# Shaping a Helical Minibinder Against GrpE

The starting design was a 75-residue minibinder with an acidic N-terminal stretch and two helices joined by a short loop. It had no convincing modelled position on its target, the protein GrpE from a candidate-phylum bacterium. All structures and binding outcomes here were computed, not measured.

Target sequence: MMKVVTPQPKSARPDSAAAEQSTPVSVEEYQAALQALAQAQEREKRLLADYQNLQRHSREERQQLVKMANKEFCLGLLQPLEHLQLATEQIQNPGLTMVTEQFWRSLKELGLEKIEVLGKAFDLATMEVVEKRGKAEKVLSVVRNGYRLNGEIIQHAQVVLG

Starting binder: SDDDSDDDDDEDEARERFSKAQREILRDIIRFLAKLIDSNSGDRDLQQILYRFFDRLAKVAREFAMRMLRDAAKG

Folding the sequences together gives this model.
């Protein structure tokens, strides 16, 4: 009666995939399989973390692209639109006024807001001084309007202080 | 297990939504300006103001169109 059975510490047979399932697994083979599994799991965790970081960076980058494009669009239209606004005050044509108001409304829907500065104290965050005519450091007049887009200042007001 | 094409699709969608909003704003405004120009053909000062504004608007629209073409060429 030959060997009945027990696990052998080393491989007993040439390994083909078809014969492998009848061979006892050595302690070394079992420990190597556990290490390979742990390494694969650790690699999977790293890949998942890398993917999540890439997705976060992509979302942040997309948000910045939209923000910058809207900023450039608004900045390109501010001077022409302010000139159109001045014309509405001089010509007083109802159609011109309605078109001009539609323009401002459309930009406001993109998040554009005018910074109100007239009569306020000087504020370095929102204002540039082009002339001082007094010592009060209050905005006497506005040479160029300042604007925010979605809370970010995109153009400082240019003011004359009184 | 994760969908690794989501980021490219999201970027294309954001670019498309932005372009669409800009195009709609420009289209609506151009249409209103054209109507105003037609309705006030006898007011030379108003016509000059509107045509100057229209020219500036066309320059803005051209710059955004060129940007969209460059972005599409990058893939």
């Amino acid at each position: 009666m030959m060997k009945v059975v027990t696990p052998q510490p080393k491989s007993a047979r040439p390994d083909s995939a078809a014969a492998e399932q009848s061979t006892p697994v050595s302690v070394e083979e079992y420990q190597a399989a556990l290490q390979a599994l742990a390494q694969a799991q650790e690699r999977e965790k790293r890949l998942l973390a890398d993917y999540q970081n890439l997705q976060r960076h992509s979302r942040e980058e997309r948000q910045q692209l939209v923000k910058m494009a809207n900023k450039e669009f608004c900045l390109g239209l501010l001077q022409p639109l302010e000139h159109l606004q001045l014309a509405t005050e001089q010509i007083q044509n109802p159609g011109l006024t309605m078109v001009t108001e539609q323009f401002w409304r459309s930009l406001k829907e993109l998040g554009l807001e005018k910074i109100e500065v007239l009569g306020k104290a000087f504020d370095l965050a929102t204002m540039e001084v082009v002339e001082k005519r007094g010592k009060a450091e209050k905005v006497l007049s506005v040479v160029r309007n300042g604007y925010r887009l979605n809370g970010e200042i995109i153009q400082h007001a240019q003011v004359v202080l009184g | 297990s994760d969908d690794d094409s989501d980021d490219d699709d999201d970027e294309d969608e954001a670019r498309e939504r932005f372009s669409k909003a800009q195009r709609e704003i420009l289209r609506d405004i151009i249409r209103f300006l054209a109507k105003l120009i037609d309705s006030n053909s006898g007011d030379r000062d108003l016509q000059q103001i509107l045509y100057r504004f229209f020219d500036r608007l066309a320059k803005v629209a051209r710059e955004f169109a060129m940007r969209m073409l460059r972005d599409a060429a990058k893939g």

## The helices along the target's hydrophobic face

Trial 1 changed Glu11 to Leu and Ile29 to Phe, both in the binder's first helix, and the design ranked far better in silico. A defined complex emerged, with Leu11 against the target's Arg62 and Phe29 against its Phe103 and Ser106. An aromatic ring may fill that surface more fully than isoleucine, although neither substitution was tested alone. Both were carried forward in what became the current lead.

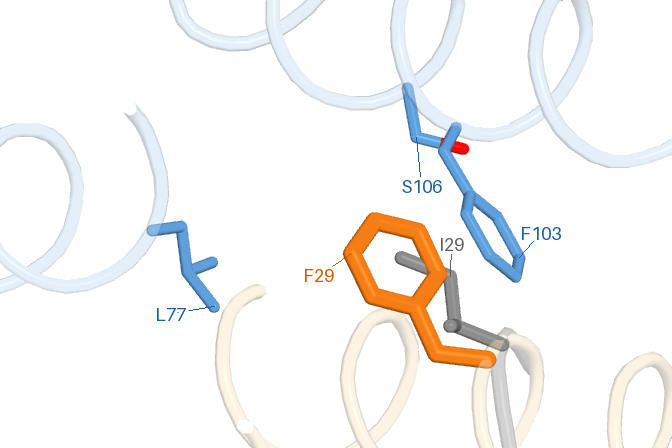
Ile29 to Phe beside the target's Leu77, Phe103 and Ser106, with the old side chain in gray, the new one in orange and target residues in blue. Each close-up shows one of several predicted models, with close polar atoms joined by dashes; the discussion ignores those that don't recur across predictions.

Trial 2 replaced Val60 with Leu and Phe64 with Asp in the second helix, giving a far poorer predicted binder. Val60 had nestled against the target's Phe73, Gly76 and Leu77, while Phe64 grazed Phe73. Now no reliable pose remained. Leucine may have crowded a snug site, or aspartate may have put a charge too near a hydrophobic surface.

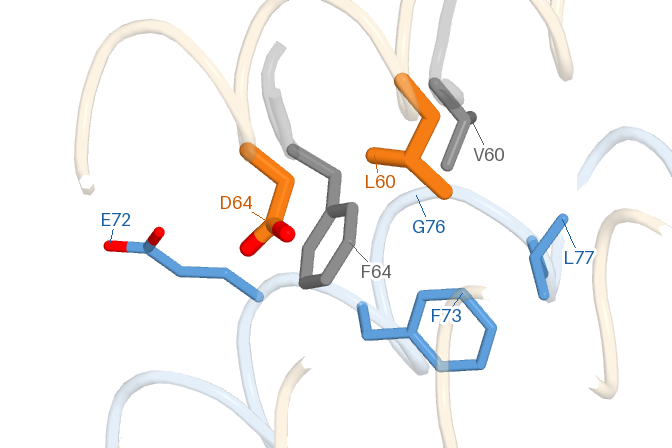
Val60 to Leu and Phe64 to Asp, with the target's Glu72, Phe73, Gly76 and Leu77.

In trial 3, Leu26 and Leu46 each became Met, and the modelled interaction got much weaker. Leu26, in the first helix, had rested on the target's Phe73, and Leu46, in the second, on its Asn93 and Leu96. The binder lost its defined placement. Methionine is also hydrophobic, so leucine's branched shape may matter at one or both sites.

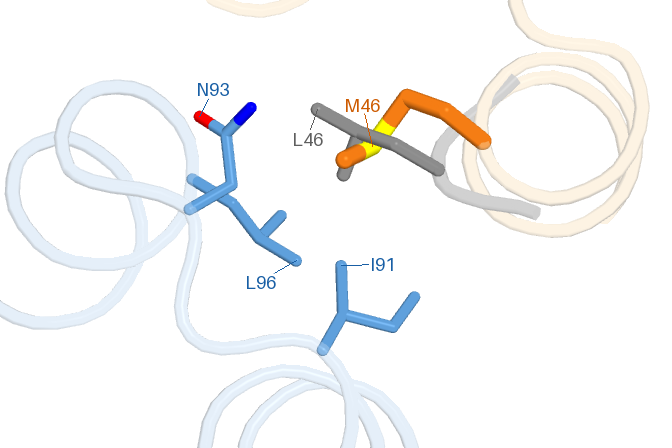
Leu46 to Met near the target's Ile91, Asn93 and Leu96.

Trial 4 paired Phe29 to Tyr with Arg56 to Lys, and underperformed badly in silico. In the current lead, Phe29 met the target's Phe103 and Ser106, while Arg56, in the second helix, hydrogen-bonded to its Gln79 and leaned on Pro80. These conservative substitutions, adding a hydroxyl and shortening a basic side chain, left the complex without a dependable arrangement.

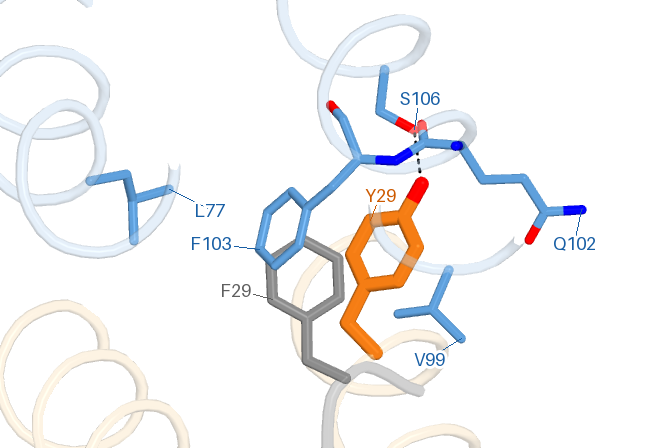
Phe29 to Tyr among the target's Leu77, Val99, Gln102, Phe103 and Ser106.

Trial 5 combined Asp7 to His with Phe29 to Tyr, and the design ranked far worse. Again the binder found no settled position. Asp7, early in the first helix, had made no lasting target contact, so suspicion fell on the tyrosine common to both trials. Its hydroxyl may be hard to accommodate near the target's Phe103.

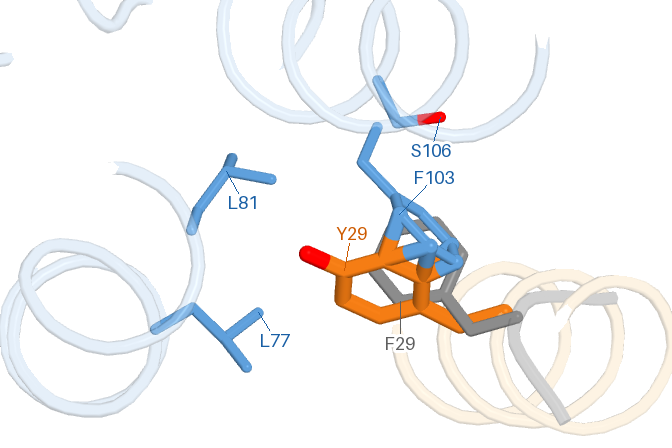
Phe29 to Tyr with the target's Leu77, Leu81, Phe103 and Ser106.

Trial 6 introduced Asp7 to His and Ile49 to Ala, a pair predicted to be harmful. Position 7 still had no regular partner. In the second helix, Ile49 had pressed against the target's Ala87 and Ile91, whereas alanine only brushed those residues and Leu84. The binder's Asn40 also lost its hydrogen bond to the target's Asn93. Reduced hydrophobic coverage was the likelier cause.

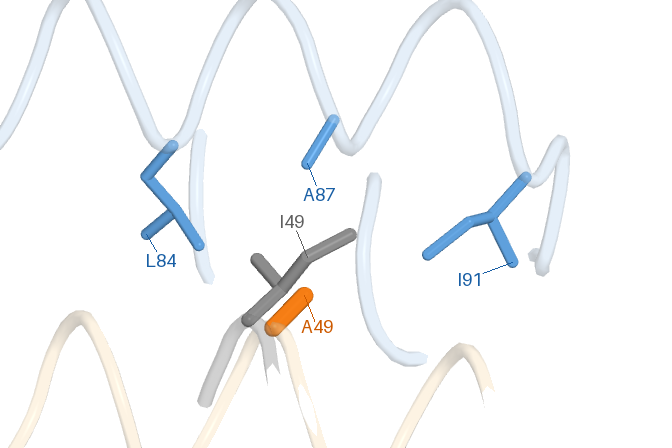
Ile49 to Ala opposite the target's Leu84, Ala87 and Ile91.

## Around the target's Phe103

With Ser1 to Glu and Leu57 to Tyr, trial 7 produced a much poorer predicted binder. Neither N-terminal residue engaged the target. Leu57, in the second helix, had skimmed the target's Leu77, while tyrosine lay against both Leu77 and Phe103. The binder's Arg56 gained a hydrogen bond to the target's His83, and Phe64 settled onto the target's Phe73. However, the binder's Phe32 and Leu33 both lost Phe103, suggesting that the larger ring displaced more valuable packing.

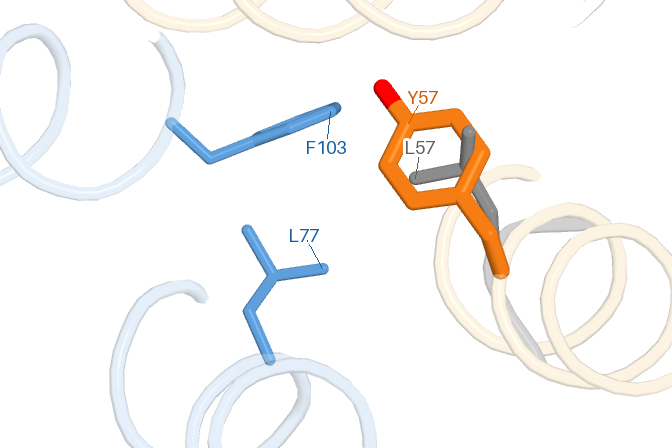
Leu57 to Tyr next to the target's Leu77 and Phe103.

Trial 8 changed Leu33 to Met and Arg67 to His, and the modelled interaction weakened sharply. Position 33, in the first helix, traded the target's Phe103 for Leu84 and Val99. Nearby, the binder's Phe32 came away from Phe103 and its Leu36 from Val99. In the second helix, histidine made a hydrogen bond to the target's Glu72 where arginine had formed a salt bridge. Either disturbance could have contributed.

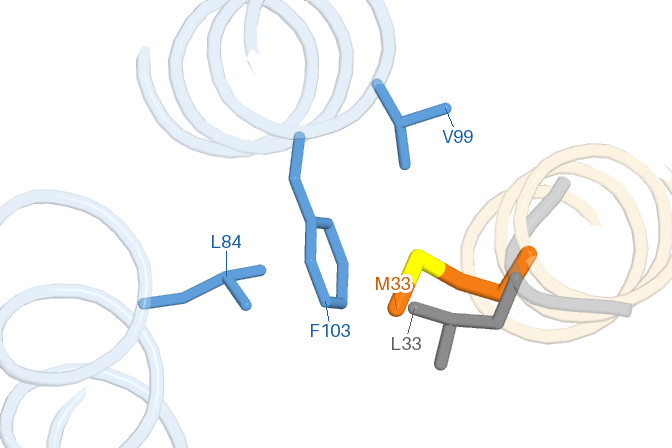
Leu33 to Met with the target's Leu84, Val99 and Phe103.

## From the target's Arg62 to Pro80

Trial 9 tried Leu11 to Asp and Ala14 to Ile, and ranked about level with the current lead. Aspartate kept leucine's contact with the target's Arg62 and added a salt bridge, while isoleucine reached the target's Val66, where alanine had lacked a stable partner. The new contacts brought no net gain, and neither substitution was kept. Position 11 apparently did not have to be hydrophobic.

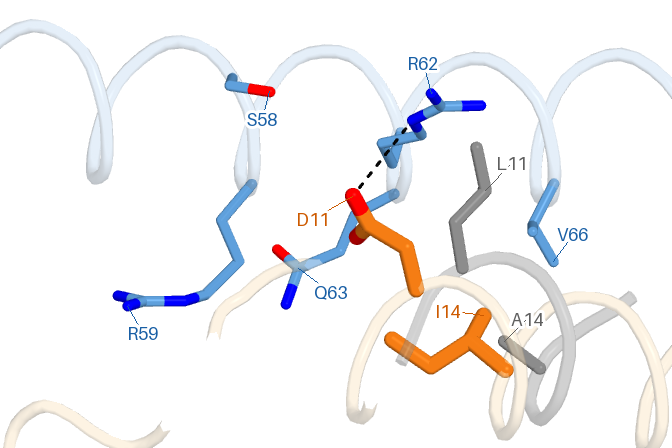
Leu11 to Asp and Ala14 to Ile facing the target's Ser58, Arg59, Arg62, Gln63 and Val66.

In trial 10, Phe18 and Phe64 each became Val, and the design outperformed the current lead in silico. Position 18, in the first helix, shifted from the target's Ala69 and Asn70 to Val66. Val64 sat firmly on the target's Phe73, which phenylalanine had only grazed, and the binder's Asp10 gained contact with the target's Arg62. Smaller side chains may have let the helices seat better, though the credit could not be divided. Both valines joined the current lead.

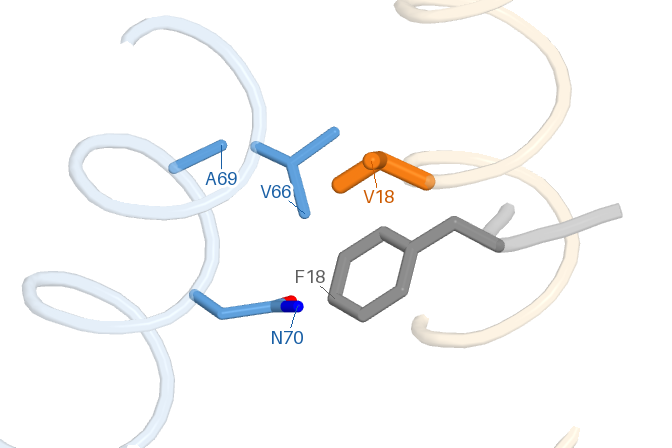
Phe18 to Val beside the target's Val66, Ala69 and Asn70.

Trial 11 made Asp55 to Arg and Arg56 to Thr in the second helix, and the modelled interaction got weaker. Position 55 stayed clear of the target, and threonine preserved arginine's contact with its Pro80. Elsewhere, the binder's Leu57 gained the target's Phe103, but Phe32, Leu36 and Val60 lost their respective target partners Phe103, Val99 and Gly76. The damage seemed to be indirect, perhaps a shift in how the helices sat.

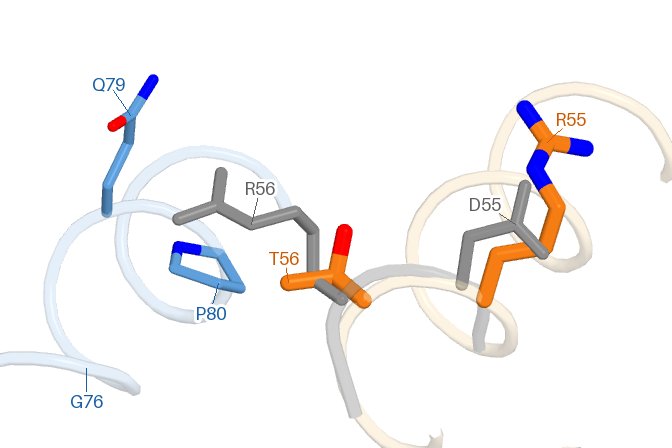
Asp55 to Arg and Arg56 to Thr near the target's Gly76, Gln79 and Pro80.

## The edges of the interface

Trial 12 combined Ala14 to Leu with Arg67 to Lys, a pair predicted to be harmless. Ala14 now touched the target's Arg62, and leucine extended that contact to Val66. Lysine gave up arginine's salt bridge to the target's Glu72. Either the bridge mattered little or the added packing offset its loss. The current lead stayed unchanged.

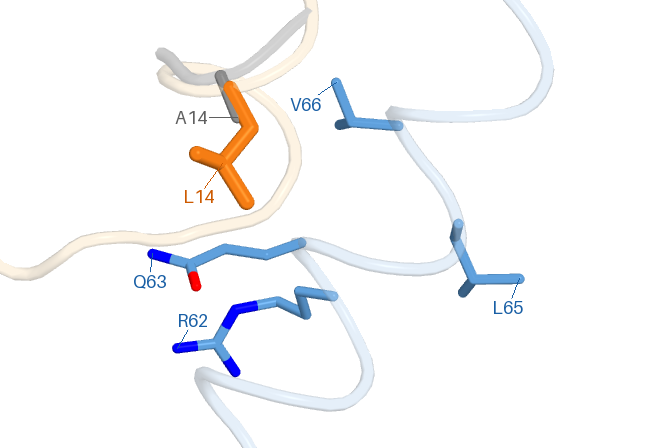
Ala14 to Leu with the target's Arg62, Gln63, Leu65 and Val66.

Ala21 to His and Asp45 to Ala, in trial 13, left the ranking essentially the same and were not adopted. In the first helix, histidine just reached the target's Leu110, where alanine had made no consistent contact. Position 45, in the second helix, had no target partner either way. Both sites appeared peripheral.

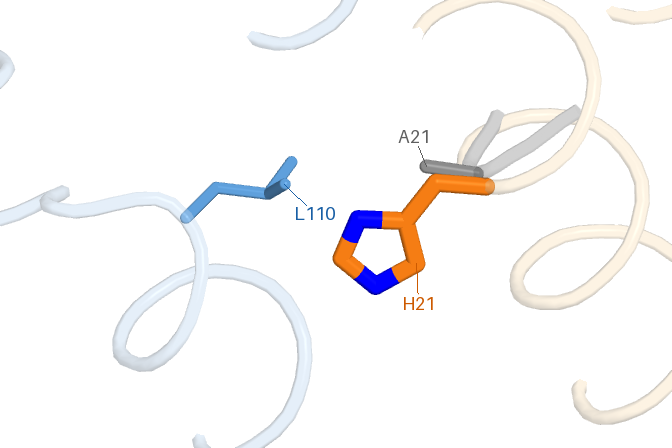
Ala21 to His near the target's Leu110.

Trial 14 changed Ser41 to Pro in the connecting loop and Glu63 to Lys in the second helix, and neither outperformed nor underperformed in silico. These positions made no sustained target contact before or after, which may explain why a stiffer loop and a reversed charge were tolerated. Neither was carried forward.

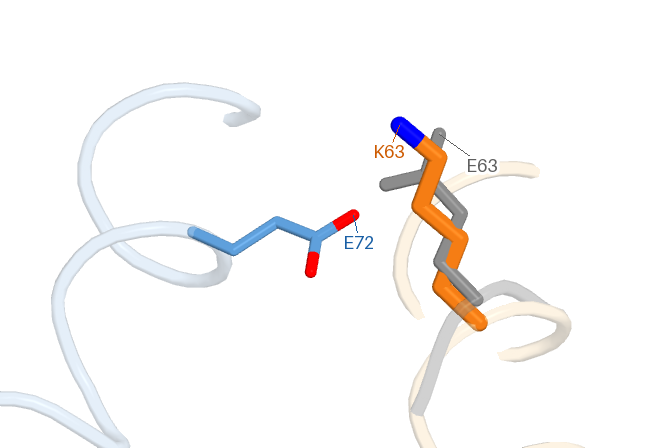
Glu63 to Lys with the target's Glu72.

## Along the first helix

Trial 15 brought together Asp7 to His and Leu33 to Tyr, and ranked far worse. Position 7 exchanged faint contacts with the target's Leu54 and Ser58 for equally faint ones with Ser58 and Glu61. Leu33 had no steady partner in the current lead, whereas tyrosine reached the target's Leu84 and Val99. Meanwhile, the binder's Asp10, Phe32 and Leu36 separated from the target's Arg62, Phe103 and Val99, respectively. The resemblance to Met33 suggested that a longer side chain here pries its neighbors loose.

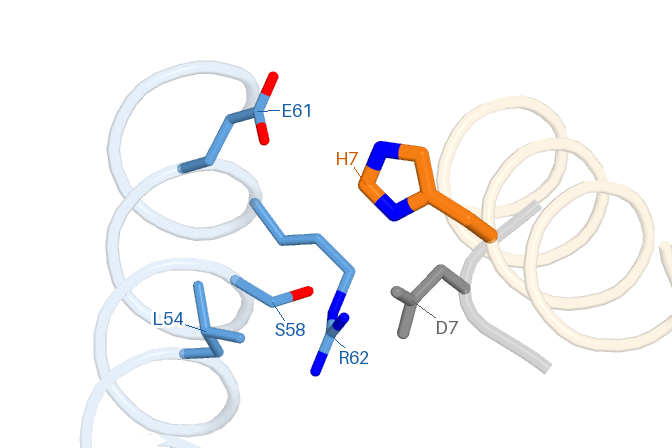
Asp7 to His alongside the target's Leu54, Ser58, Glu61 and Arg62.

In trial 16, Ala14 to Leu and the loop substitution Asp43 to Asn made no appreciable difference to predicted binding. Leucine again added the target's Val66 to the existing Arg62 contact, while the binder's Asp10 lost Arg62. Position 43 remained out of contact. With no net benefit, both were set aside.

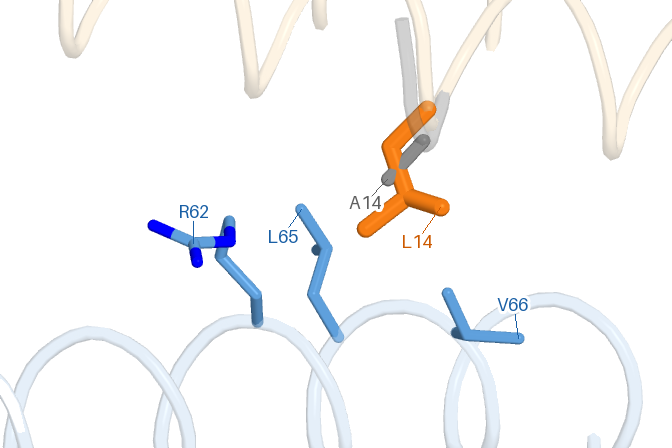
Ala14 to Leu opposite the target's Arg62, Leu65 and Val66.

Trial 17 substituted His for Phe29 and Ala for Leu36, yielding a far poorer predicted binder. Phe29 had lain against the target's Phe103 and Ser106. Histidine contacted Gln102 and Phe103, hydrogen-bonding to their backbone and to Ser106. Leu36 had covered the target's Gly95, Leu96 and Val99, but alanine scarcely reached Gly95 and Val99.

The binder's Leu46 and Leu57 gained the target's Asn93 and Phe103, respectively, yet Phe32 lost the target's Val99 and Phe103, and Val60 lost its Gly76. The new hydrogen bonds apparently could not repay the lost hydrophobic packing.

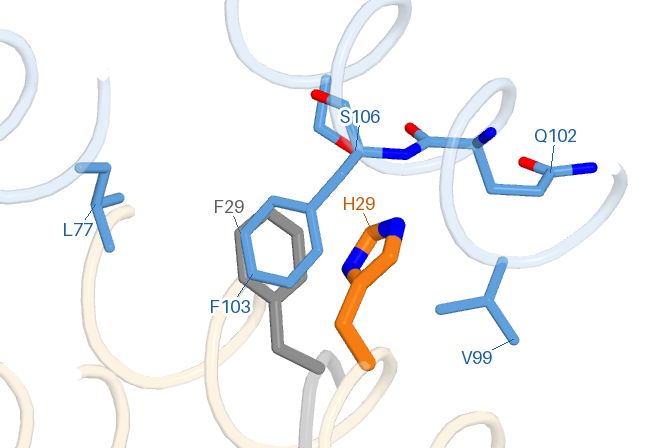
Phe29 to His among the target's Leu77, Val99, Gln102, Phe103 and Ser106.

Trial 18 paired Ala14 to Leu with Phe32 to Leu, and the modelled interaction was about as strong as before. Leu14 once more spanned the target's Arg62 and Val66, and the binder's Asp10 let go of Arg62. Leu32 retained phenylalanine's contacts with the target's Val99, Gln102 and Phe103, suggesting that hydrophobic coverage mattered more here than aromaticity. The current lead was retained.

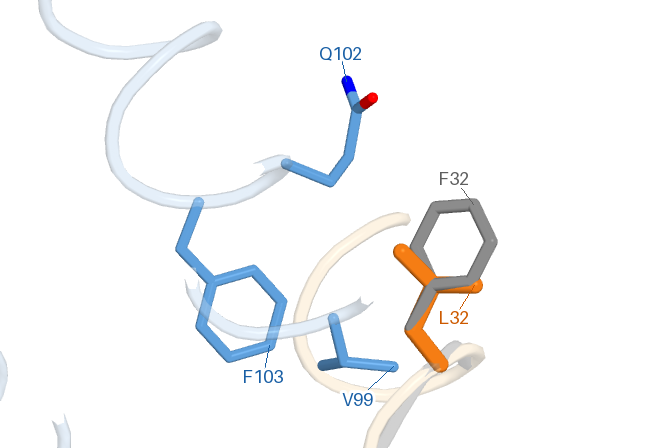
Phe32 to Leu against the target's Val99, Gln102 and Phe103.

Trial 19 changed Val18 to Phe and Leu26 to Asn, and underperformed heavily in silico. Val18 had met the target's Val66 and Leu26 its Phe73, but the variant had no trustworthy pose. Because Phe18 had been compatible with a defined complex earlier, the polar asparagine was the stronger suspect. Together with Met26, it pointed to a need for both leucine's shape and its hydrophobicity.

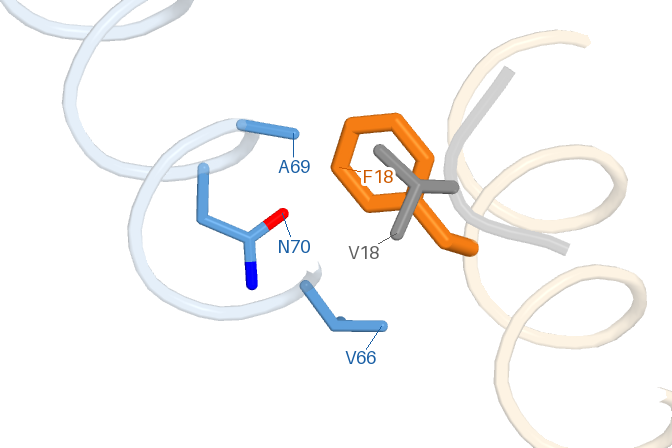
Val18 to Phe with the target's Val66, Ala69 and Asn70.

## What this target wants from a binder

The best design came from trial 10 and carried Glu11 to Leu, Phe18 to Val, Ile29 to Phe and Phe64 to Val. It ranked far better than the start and had a confidently predicted interface.

Final binder: SDDDSDDDDDLDEARERVSKAQREILRDFIRFLAKLIDSNSGDRDLQQILYRFFDRLAKVAREVAMRMLRDAAKG

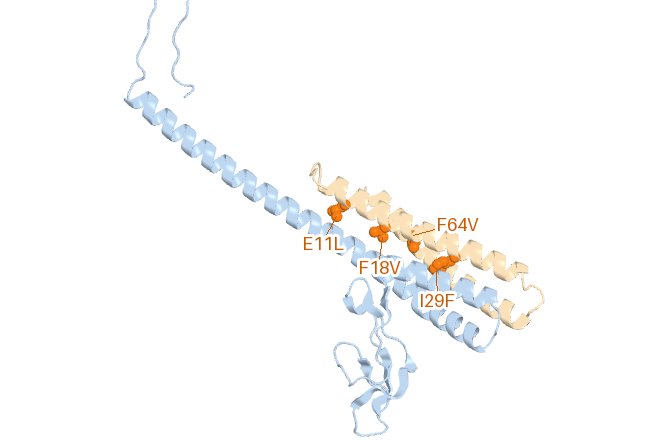
The whole final complex, with the target in pale blue, the binder in pale orange and side chains that differ from the start as orange spheres.

The predictions favor a closely fitted hydrophobic surface built from both binder helices. Around the target's Val99 and Phe103, that means Phe at binder position 29, Phe or Leu at 32, and Leu at 36. Around the target's Phe73, it means Leu26 and compact valines at 60 and 64, with another valine at 18 facing the target's Val66. The binder's Ile49 covers the target's Ala87, while its Ile25 and Phe53, never varied, complete the modelled core.

Polar binder residues line this surface: Asp10 pairs with the target's Arg62, Gln22 with Asn70, Asn40 with Asn93, and Arg67 with Glu72. Arg56, beside the target's Pro80, also seems worth keeping. Binder positions 11, 14, 21, 41, 43, 45 and 63 looked tolerant, though extra contacts at the rim brought no predicted gain.

Since substitutions came in pairs, individual preferences remain inferences. Still, the predictions argue against polar groups at binder positions 26, 29 and 64, against trimming 36 or 49 to alanine, and against longer side chains at 33 or 57. Above all, they favor preserving the packing around the target's Phe103 over adding contacts that disturb it.